# Supplementary note: mutations in a minibinder against an Hsp90 ATPase activator homologue domain-containing protein

## The two chains and the site

The target was the Activator of Hsp90 ATPase homologue 1/2-like C-terminal domain-containing protein; the sequence shown may be one domain of it.

Target sequence: MNASTDRIEKQILLKAPRSRVWQALADAESFGEWFGVRLEGQRFVPGQITQGYITYPGYEHLLMQVEVQRVEPERLLSFHWHPYAVDAEVDYSQEAPTLVEFTLEEVDGGTLLRVVESGFDRVPASRRDEAFRMNSGGWDEQMKNIERYVG

Starting binder, 85 residues: DKEEEMKEAYKEIKEAFSEFVKDLSEDNRKKFIDILKKASKNFPDDIQEYLEEIIEEFEENNDKEDWKIRLWYFSMFLNQLRLRQ

Here is the predicted structure of the unmutated complex.
């Protein structure tokens, strides 16, 4: 039996006001700063593609591409993408995307940030388990990055 | 200046990392490990502990596919180090 699940769920309590966390998520240049992608001069607009090259050393040839779904101020940002799309020679556009949803909740002590990535059951079986595993670990690291950025 | 020393240590790690990602060879693995060991002393204790874990992982592992996975996660950690600057 394949032990993979359809979704990844991570959360972190950020010691920052919801408005500051929202700016780190929803302002594309700010998002790119902590996430590690060049998004200067772009904007997250529902129904549109936002894209930029990864800034990690050794990975600068990788184009990150998201199709923005929802932008609900200080509450929700979501987009479609292709998980673990790390081979520049592969056209991932033929695959079903996964959905990434960030949600914010104001709580005692700061802002609870939750990220959910779902739809892995529709990723091609040949790479599904790897994509799930790599993105699950990747979200763990990115939660630390946004924590550093807003803290 | 401690801040300047951390910036230089980050630069050295970044360069060795980039070489290793581009060429998964034993020579580049050894160079990466050596640079991590040299540079770790310039970072706060929490970073030093993490780097020690990474060093052990690469010293104990001779599987290139596993190196690729660990380097991918390390790339995101490098972004975390940059954000500390």
């Amino acid at each position: 039996m394949n032990a993979s699940t359809d979704r990844i769920e991570k959360q972190i309590l950020l010691k920052a006001p919801r408005s500051r966390v929202w700016q780190a998520l929803a302002d594309a240049e700010s998002f790119g700063e902590w996430f590690g992608v060049r998004l200067e001069g772009q904007r997250f607009v529902p129904g549109q593609i936002t894209q930029g090259y990864i800034t990690y050393p050794g990975y600068e040839h990788l184009l990150m591409q998201v199709e923005v779904q929802r932008v609900e101020p200080e509450r929700l940002l979501s987009f479609h993408w292709h998980p673990y799309a790390v081979d520049a020679e592969v056209d991932y556009s033929q695959e079903a995307p996964t959905l990434v949803e960030f949600t914010l909740e104001e709580v005692d002590g700061g802002t609870l940030l939750r990220v959910v990535e779902s739809g892995f059951d529709r990723v091609p079986a040949s790479r599904r388990d790897e994509a799930f595993r790599m993105n699950s670990g990747g979200w763990d690291e990115q939660m630390k990055n946004i924590e550093r950025y807003v803290g | 200046d401690k801040e300047e020393e951390m910036k230089e240590a980050y630069k050295e790690i970044k360069e060795a990392f980039s070489e290793f990602v581009k060429d998964l060879s034993e020579d580049n693995r050894k160079k990466f490990i050596d640079i991590l060991k040299k540079a770790s002393k310039n970072f706060p204790d929490d970073i030093q502990e993490y780097l020690e874990e990474i060093i052990e992982e690469f010293e104990e592992n001779n599987d290139k596919e596993d190196w690729k996975i660990r380097l991918w996660y390390f790339s995101m950690f490098l972004n975390q180090l940059r954000l500390r600057q």

All structures and binding outcomes in this note were computed, not measured in an experiment.

The binder used helix 1 and helix 4. On the target, the site combined a helix around E33 and W34, loop residues Y56, P57, G58, Y59, Y84 and V86, and a long helix from E130 to Y149. Binder F17 and V21 (helix 1) met the loops. On helix 4, W72 lay among Y59, Y84, V86 and M134, while Y73, M76 and L83 faced the target's helices. Each mutant below was compared with the current lead, at first the starting design.

## Helix 4 across the target's helices and loops

With Y73->L + N79->R swapped in, the binder was predicted to end up weaker, and the starting design remained the current lead. Y73 had touched M134, G137 and G138, and its side chain hydrogen-bonded to the backbone of R133. L73 kept only M134 and G137; leucine has no polar group to replace that bond, which may have contributed. R79 exchanged asparagine's bond to the W34 backbone for bonds to T55 and the E33 backbone. The two mutations were not separated.

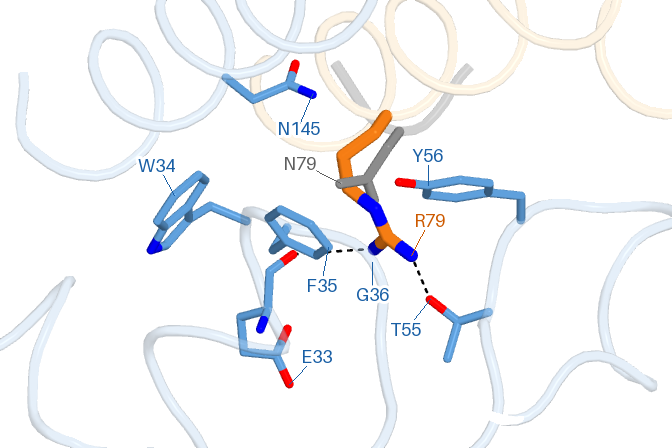
N79->R near target residues E33, W34, T55 and N145, with the old side chain in gray, the new one in orange and the target in blue. These views use one predicted model apiece and draw its polar contacts as dashes; the text follows the consensus of the predictions, so the two can differ.

Next came the mutant carrying K68->P + W72->E, which was predicted to underperform the current lead and was not kept. K68 had only grazed Y59, whereas W72 had filled a largely greasy area formed by Y59, Y84, V86 and M134. The mutant's pose was too uncertain for its new contacts to be read. A charged glutamate probably suited those surroundings poorly, though proline's share is unknown.

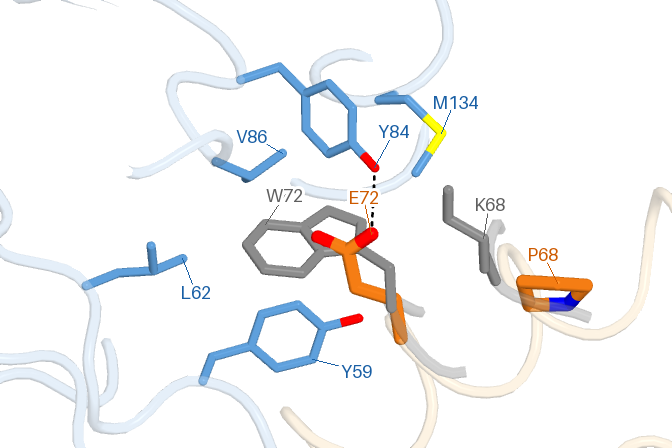
W72->E and K68->P beside target residues Y59, L62, Y84, V86 and M134.

In this binder, Y73->K + M76->T was predicted to reduce binding, so the lead stood. M76 had rested on Y56, G138 and E141, with its backbone hydrogen-bonded to N145; Y73 had its contacts along the neighbouring target helix. The model again gave no trustworthy placement for the new side chains. Losing an aromatic ring and a larger nonpolar side chain may have hurt, but the pair cannot be divided.

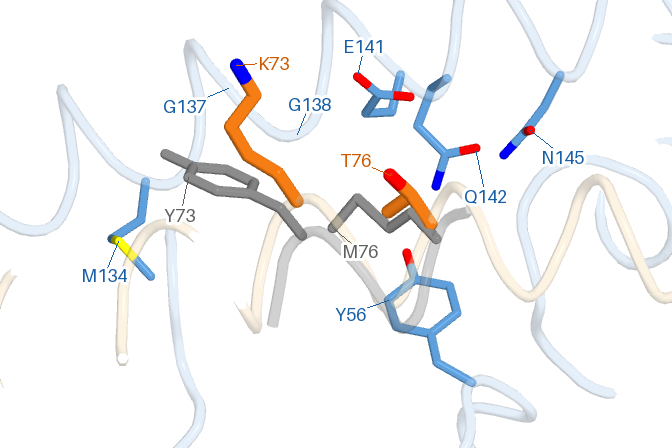
M76->T and Y73->K near target residues Y56, M134, G137, G138, E141 and N145.

Given L83->E, the model expected diminished binding, and the mutant was set aside. L83, near the end of helix 4, had touched W34 and N145; E83 made only marginal contact with E33. Two like charges there offer a plausible reason. N79 gained a hydrogen bond to T55, but F17 and V21 on helix 1 lost contacts with the Y59 region.

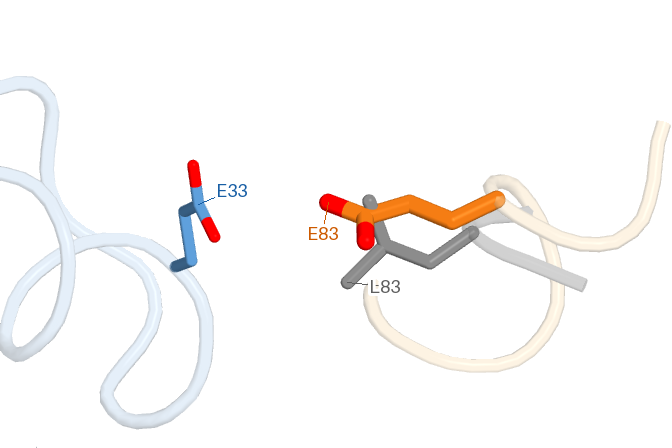
L83->E near target residue E33, with the old binder laid onto the new pose.

## Position 69, position 75 and helix 1

Introducing I69->E + S75->A was predicted to raise the binder's affinity for the target, and this mutant became the current lead. Both residues sit on helix 4. I69 had touched M134; E69 kept that contact and added a salt bridge with R133, despite the nearby like charge of E130. The new ion pair may have helped. A75 retained serine's contacts with Y56 and Y59, and its own effect was not isolated.

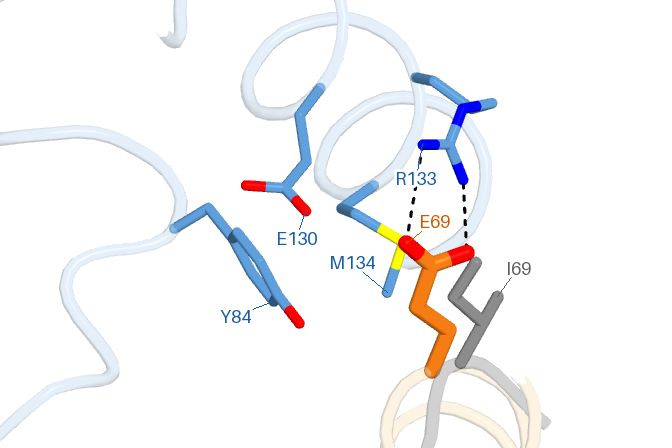
I69->E near target residues Y84, E130, R133 and M134.

With F17->M + A75->F swapped in, the binder was predicted to end up far weaker, so E69 and A75 stayed in the lead. F17 had rested on P57 and Y59, but M17 only skimmed Y59. F75 touched the same two tyrosines as alanine, while W72 lost its contact with Y56. Phenylalanine is much larger than alanine and may have crowded the site; the helix 1 mutation could also have contributed.

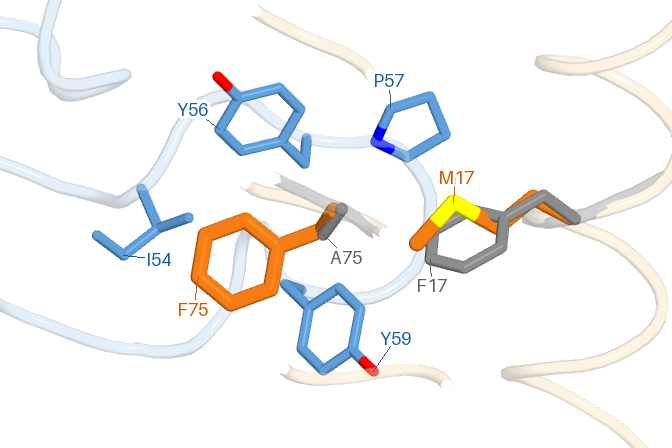
A75->F and F17->M near target residues I54, Y56, P57 and Y59.

The mutant carrying S18->L was predicted to match the current lead in binding, and it was not carried forward. On helix 1, S18 had touched P57 and hydrogen-bonded through its side chain to the backbone of G58. Leucine kept the P57 contact but could not make the bond. Elsewhere, binder Y50 gained a hydrogen bond to E141, while F17 and V21 lost contacts with Y59. These gains and losses may have balanced.

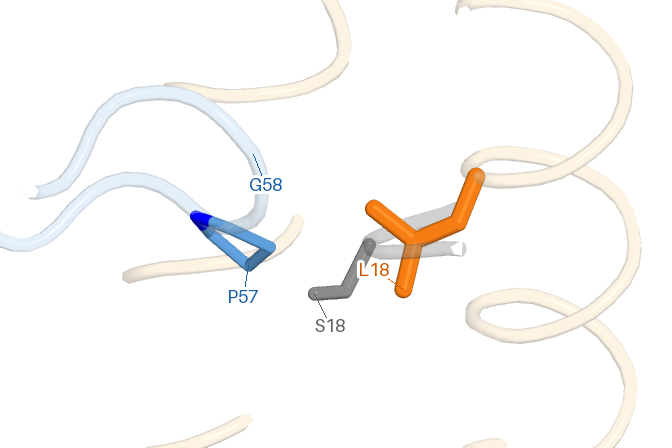
S18->L near target residues P57 and G58.

In this binder, F17->L was predicted to leave binding essentially unaltered, and F17 was retained. Leucine still touched P57 but no longer reached Y59, and M76 lost its contact with Q142. Since leucine is also nonpolar, the remaining contact with P57 may have been enough.

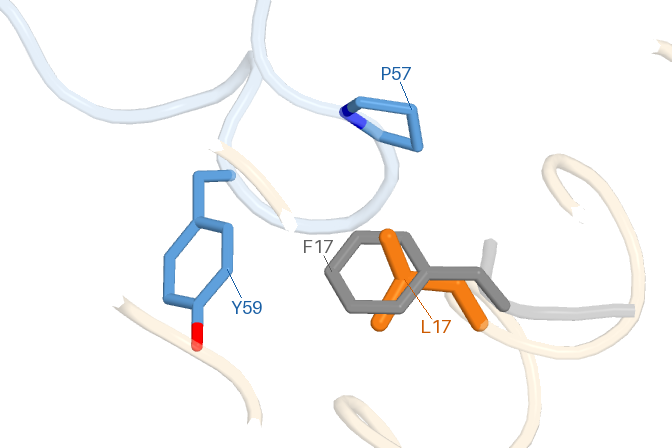
F17->L near target residues P57 and Y59.

Given E69->K, the model expected improved binding, and K69 entered the current lead. The charge pattern was reversed: E69 had paired with R133 near E130, whereas K69 paired with E130 near R133. M134 was touched in both cases. Each side chain therefore had one attractive and one like-charged neighbour, so charge alone does not explain the preference; lysine's added contact with E130 is only a modest clue.

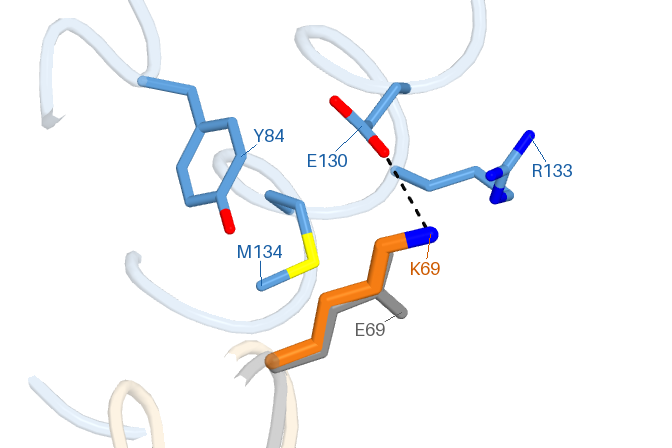
E69->K near target residues Y84, E130, R133 and M134.

## Both helices against the loops and the long helix

Introducing K69->E + Q80->A was predicted to lower the binder's affinity for the target, and the lead was unchanged. E69 regained its salt bridge with R133 but gave up lysine's with E130. Q80 had made a backbone hydrogen bond to N145, while A80 came only marginally close to N145 and R148. The single mutation at 69 had already favored lysine over glutamate, which fits this result, but the part played by Q80->A remains open.

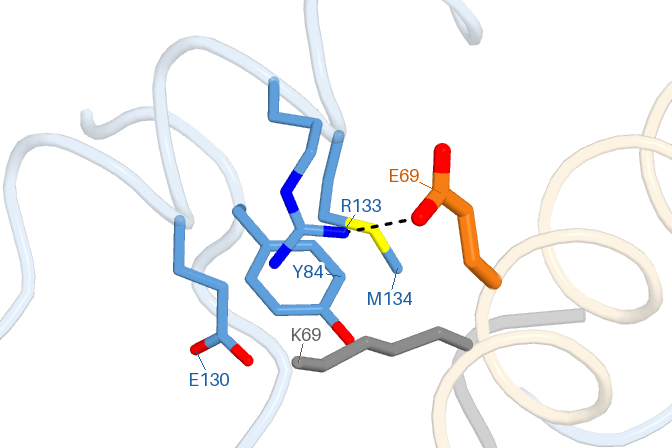
K69->E near target residues Y84, E130, R133 and M134.

With W72->M + N79->T swapped in, the binder was predicted to end up weaker, and neither mutation was kept. In the current lead, W72 touched Y56, Y59, L62, Y84, V86 and M134; M72 reached only Y59 and V86. T79 touched W34 and N145 but lost asparagine's side-chain bond to the W34 backbone. Methionine's smaller, non-aromatic side chain probably covered the loops less well, though N79->T may also have mattered.

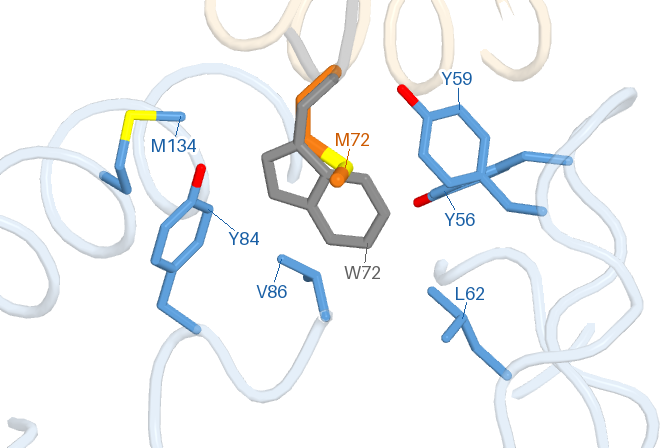
W72->M near target residues Y56, Y59, L62, Y84, V86 and M134.

The mutant carrying L71->I + L83->F was predicted to underperform the current lead by a large margin and was dropped. Residue 71 only brushed Y59 before and after. L83 had touched W34, N145 and R148, whereas F83 held no steady contact with the target. The bulkier ring may not have fitted there, but the pair was never separated.

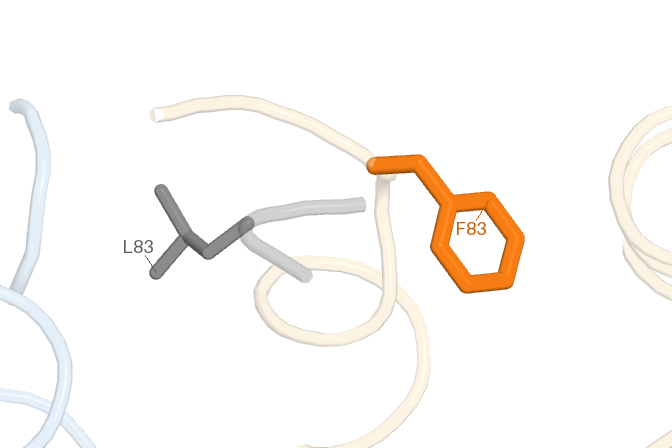
L83->F with the old binder laid onto the new pose, where no target residue is close enough to be drawn.

In this binder, K14->H + S18->H was predicted to reduce binding, so K14 and S18 remained. Both positions lie on helix 1, and both touched P57 before and after the change. The contacts do not explain the loss.

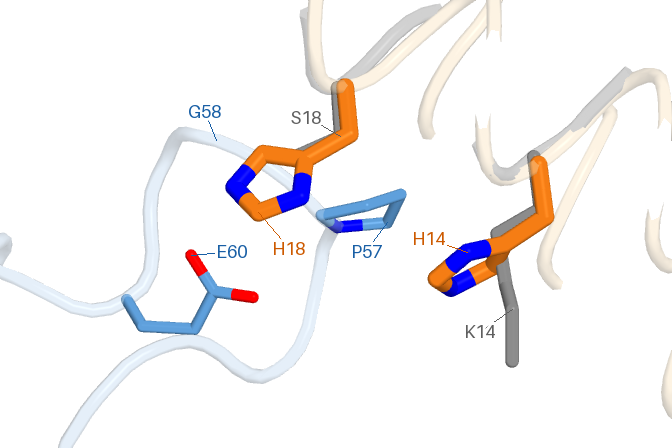
S18->H and K14->H near target residues P57, G58 and E60.

Given F17->W + K69->S, the model expected greatly diminished binding, and the lead was retained. W17 kept P57 and gained a side-chain hydrogen bond to its backbone, but lost Y59. S69 still touched M134 yet lost the salt bridge with E130. Serine carries no charge to replace that pairing, a likely part of the loss, although the tryptophan was not tested alone.

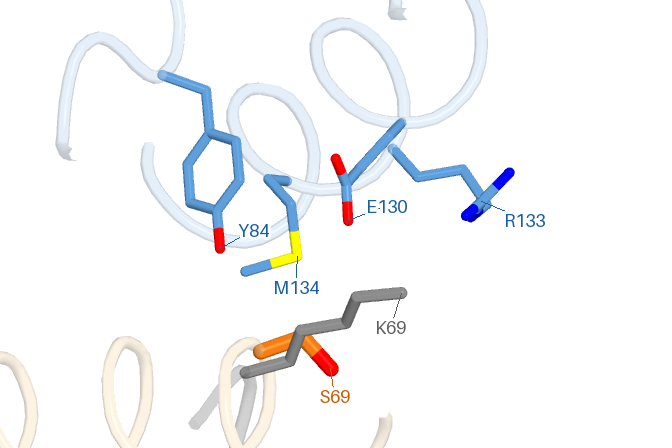
K69->S near target residues Y84, E130, R133 and M134.

Introducing Y73->F + A75->F was predicted to lower the binder's affinity for the target by a large margin, and the lead stood. F73 kept its contacts with M134, G137 and G138 but lost the side-chain hydrogen bonds to the backbones of R133 and M134. F75 again touched Y56 and Y59, and W72 again lost Y56. Added bulk at 75 is a plausible common factor with the earlier A75->F mutant, but each had a second mutation.

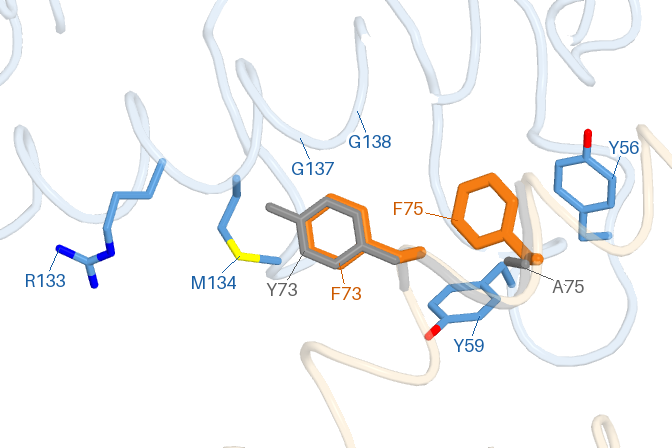
Y73->F and A75->F near target residues Y56, Y59, R133, M134, G137 and G138.

## The end of helix 4 and position 73

With Q80->R + R84->K swapped in, the binder was predicted to end up stronger, and the mutant became the current lead. Q80 had offered a backbone hydrogen bond to N145. R80 formed a salt bridge with E141, a hydrogen bond to N145 and contacts with K144 and R148, despite the like charge of K144. K84, in the loop after helix 4, only grazed R148, which R84 had touched. The new pairing with E141 probably helped, but the share of R84->K is unknown.

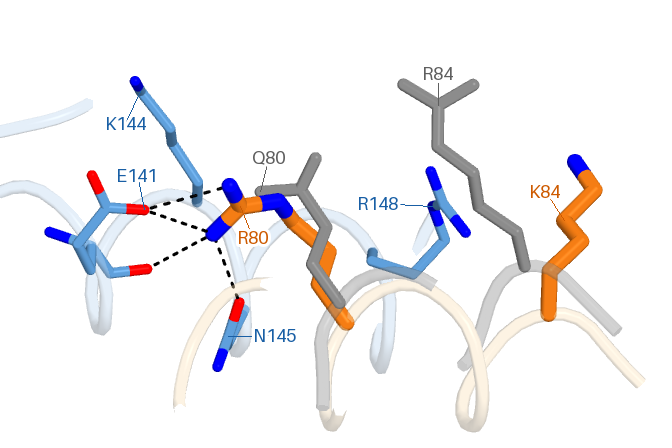
Q80->R and R84->K near target residues E141, K144, N145 and R148.

The mutant carrying Y73->W was predicted to match the current lead in binding, and Y73 was kept. W73 touched R133, M134 and G137, and its side chain hydrogen-bonded to the backbone of M134; the bond to R133's backbone and the G138 contact were lost. Tryptophan is also aromatic and able to hydrogen-bond, which may explain the tolerance.

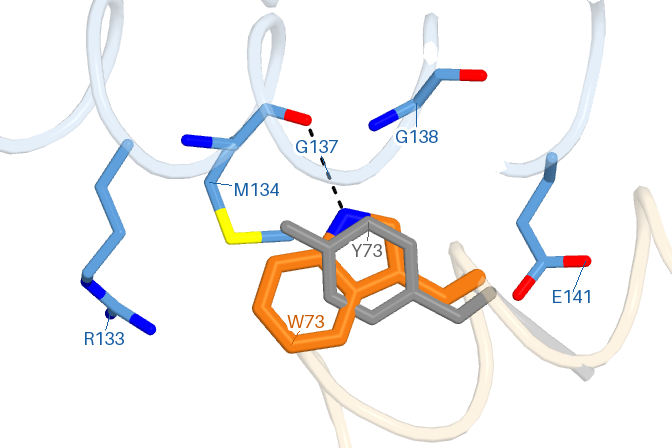
Y73->W near target residues R133, M134, G137, G138 and E141.

## The final complex

The best design overall was the Q80->R + R84->K mutant, which also carried K69 and A75. It was predicted to bind far better than the starting design.

Final binder: DKEEEMKEAYKEIKEAFSEFVKDLSEDNRKKFIDILKKASKNFPDDIQEYLEEIIEEFEENNDKEDWKKRLWYFAMFLNRLRLKQ

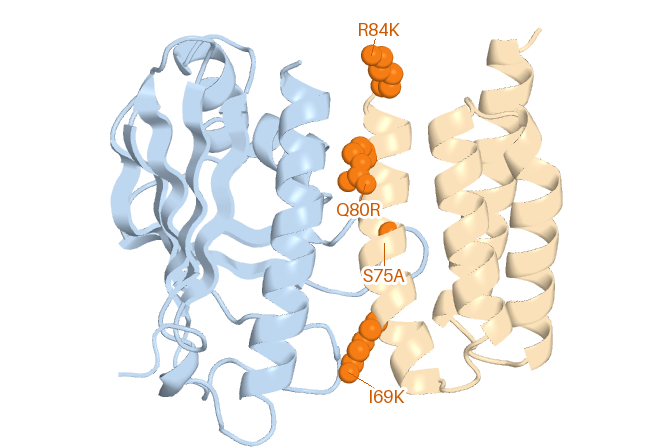
The whole final complex, with the target in pale blue, the binder in pale orange and the side chains that differ from the start as orange spheres.

## What this target wants from a binder

The predictions favored a broad aromatic residue at 72, set among Y56, Y59, L62, Y84, V86 and M134; glutamate and methionine there both appeared in weaker mutants, each with a partner mutation. At 73, tyrosine and tryptophan were equivalent, while leucine, lysine and phenylalanine appeared only in losing pairs. A small residue looked best at 75, since both mutants with phenylalanine there fell far behind.

Charge mattered near the long target helix. Lysine at 69, beside E130, was favored over glutamate in a direct comparison, and arginine at 80, beside E141, came with a gain shared with R84->K. Leucine suited 83, where glutamate alone was worse and phenylalanine lost in a pair. M76 and N79 were best left alone, though their replacements were never tested singly.

Helix 1 was more forgiving: leucine was tolerated at 17 and at 18, but the paired histidines at 14 and 18 were not. Overall, the predictions advised against acidic residues at 72 and 83, bulk at 75 and loss of the positive charge at 69.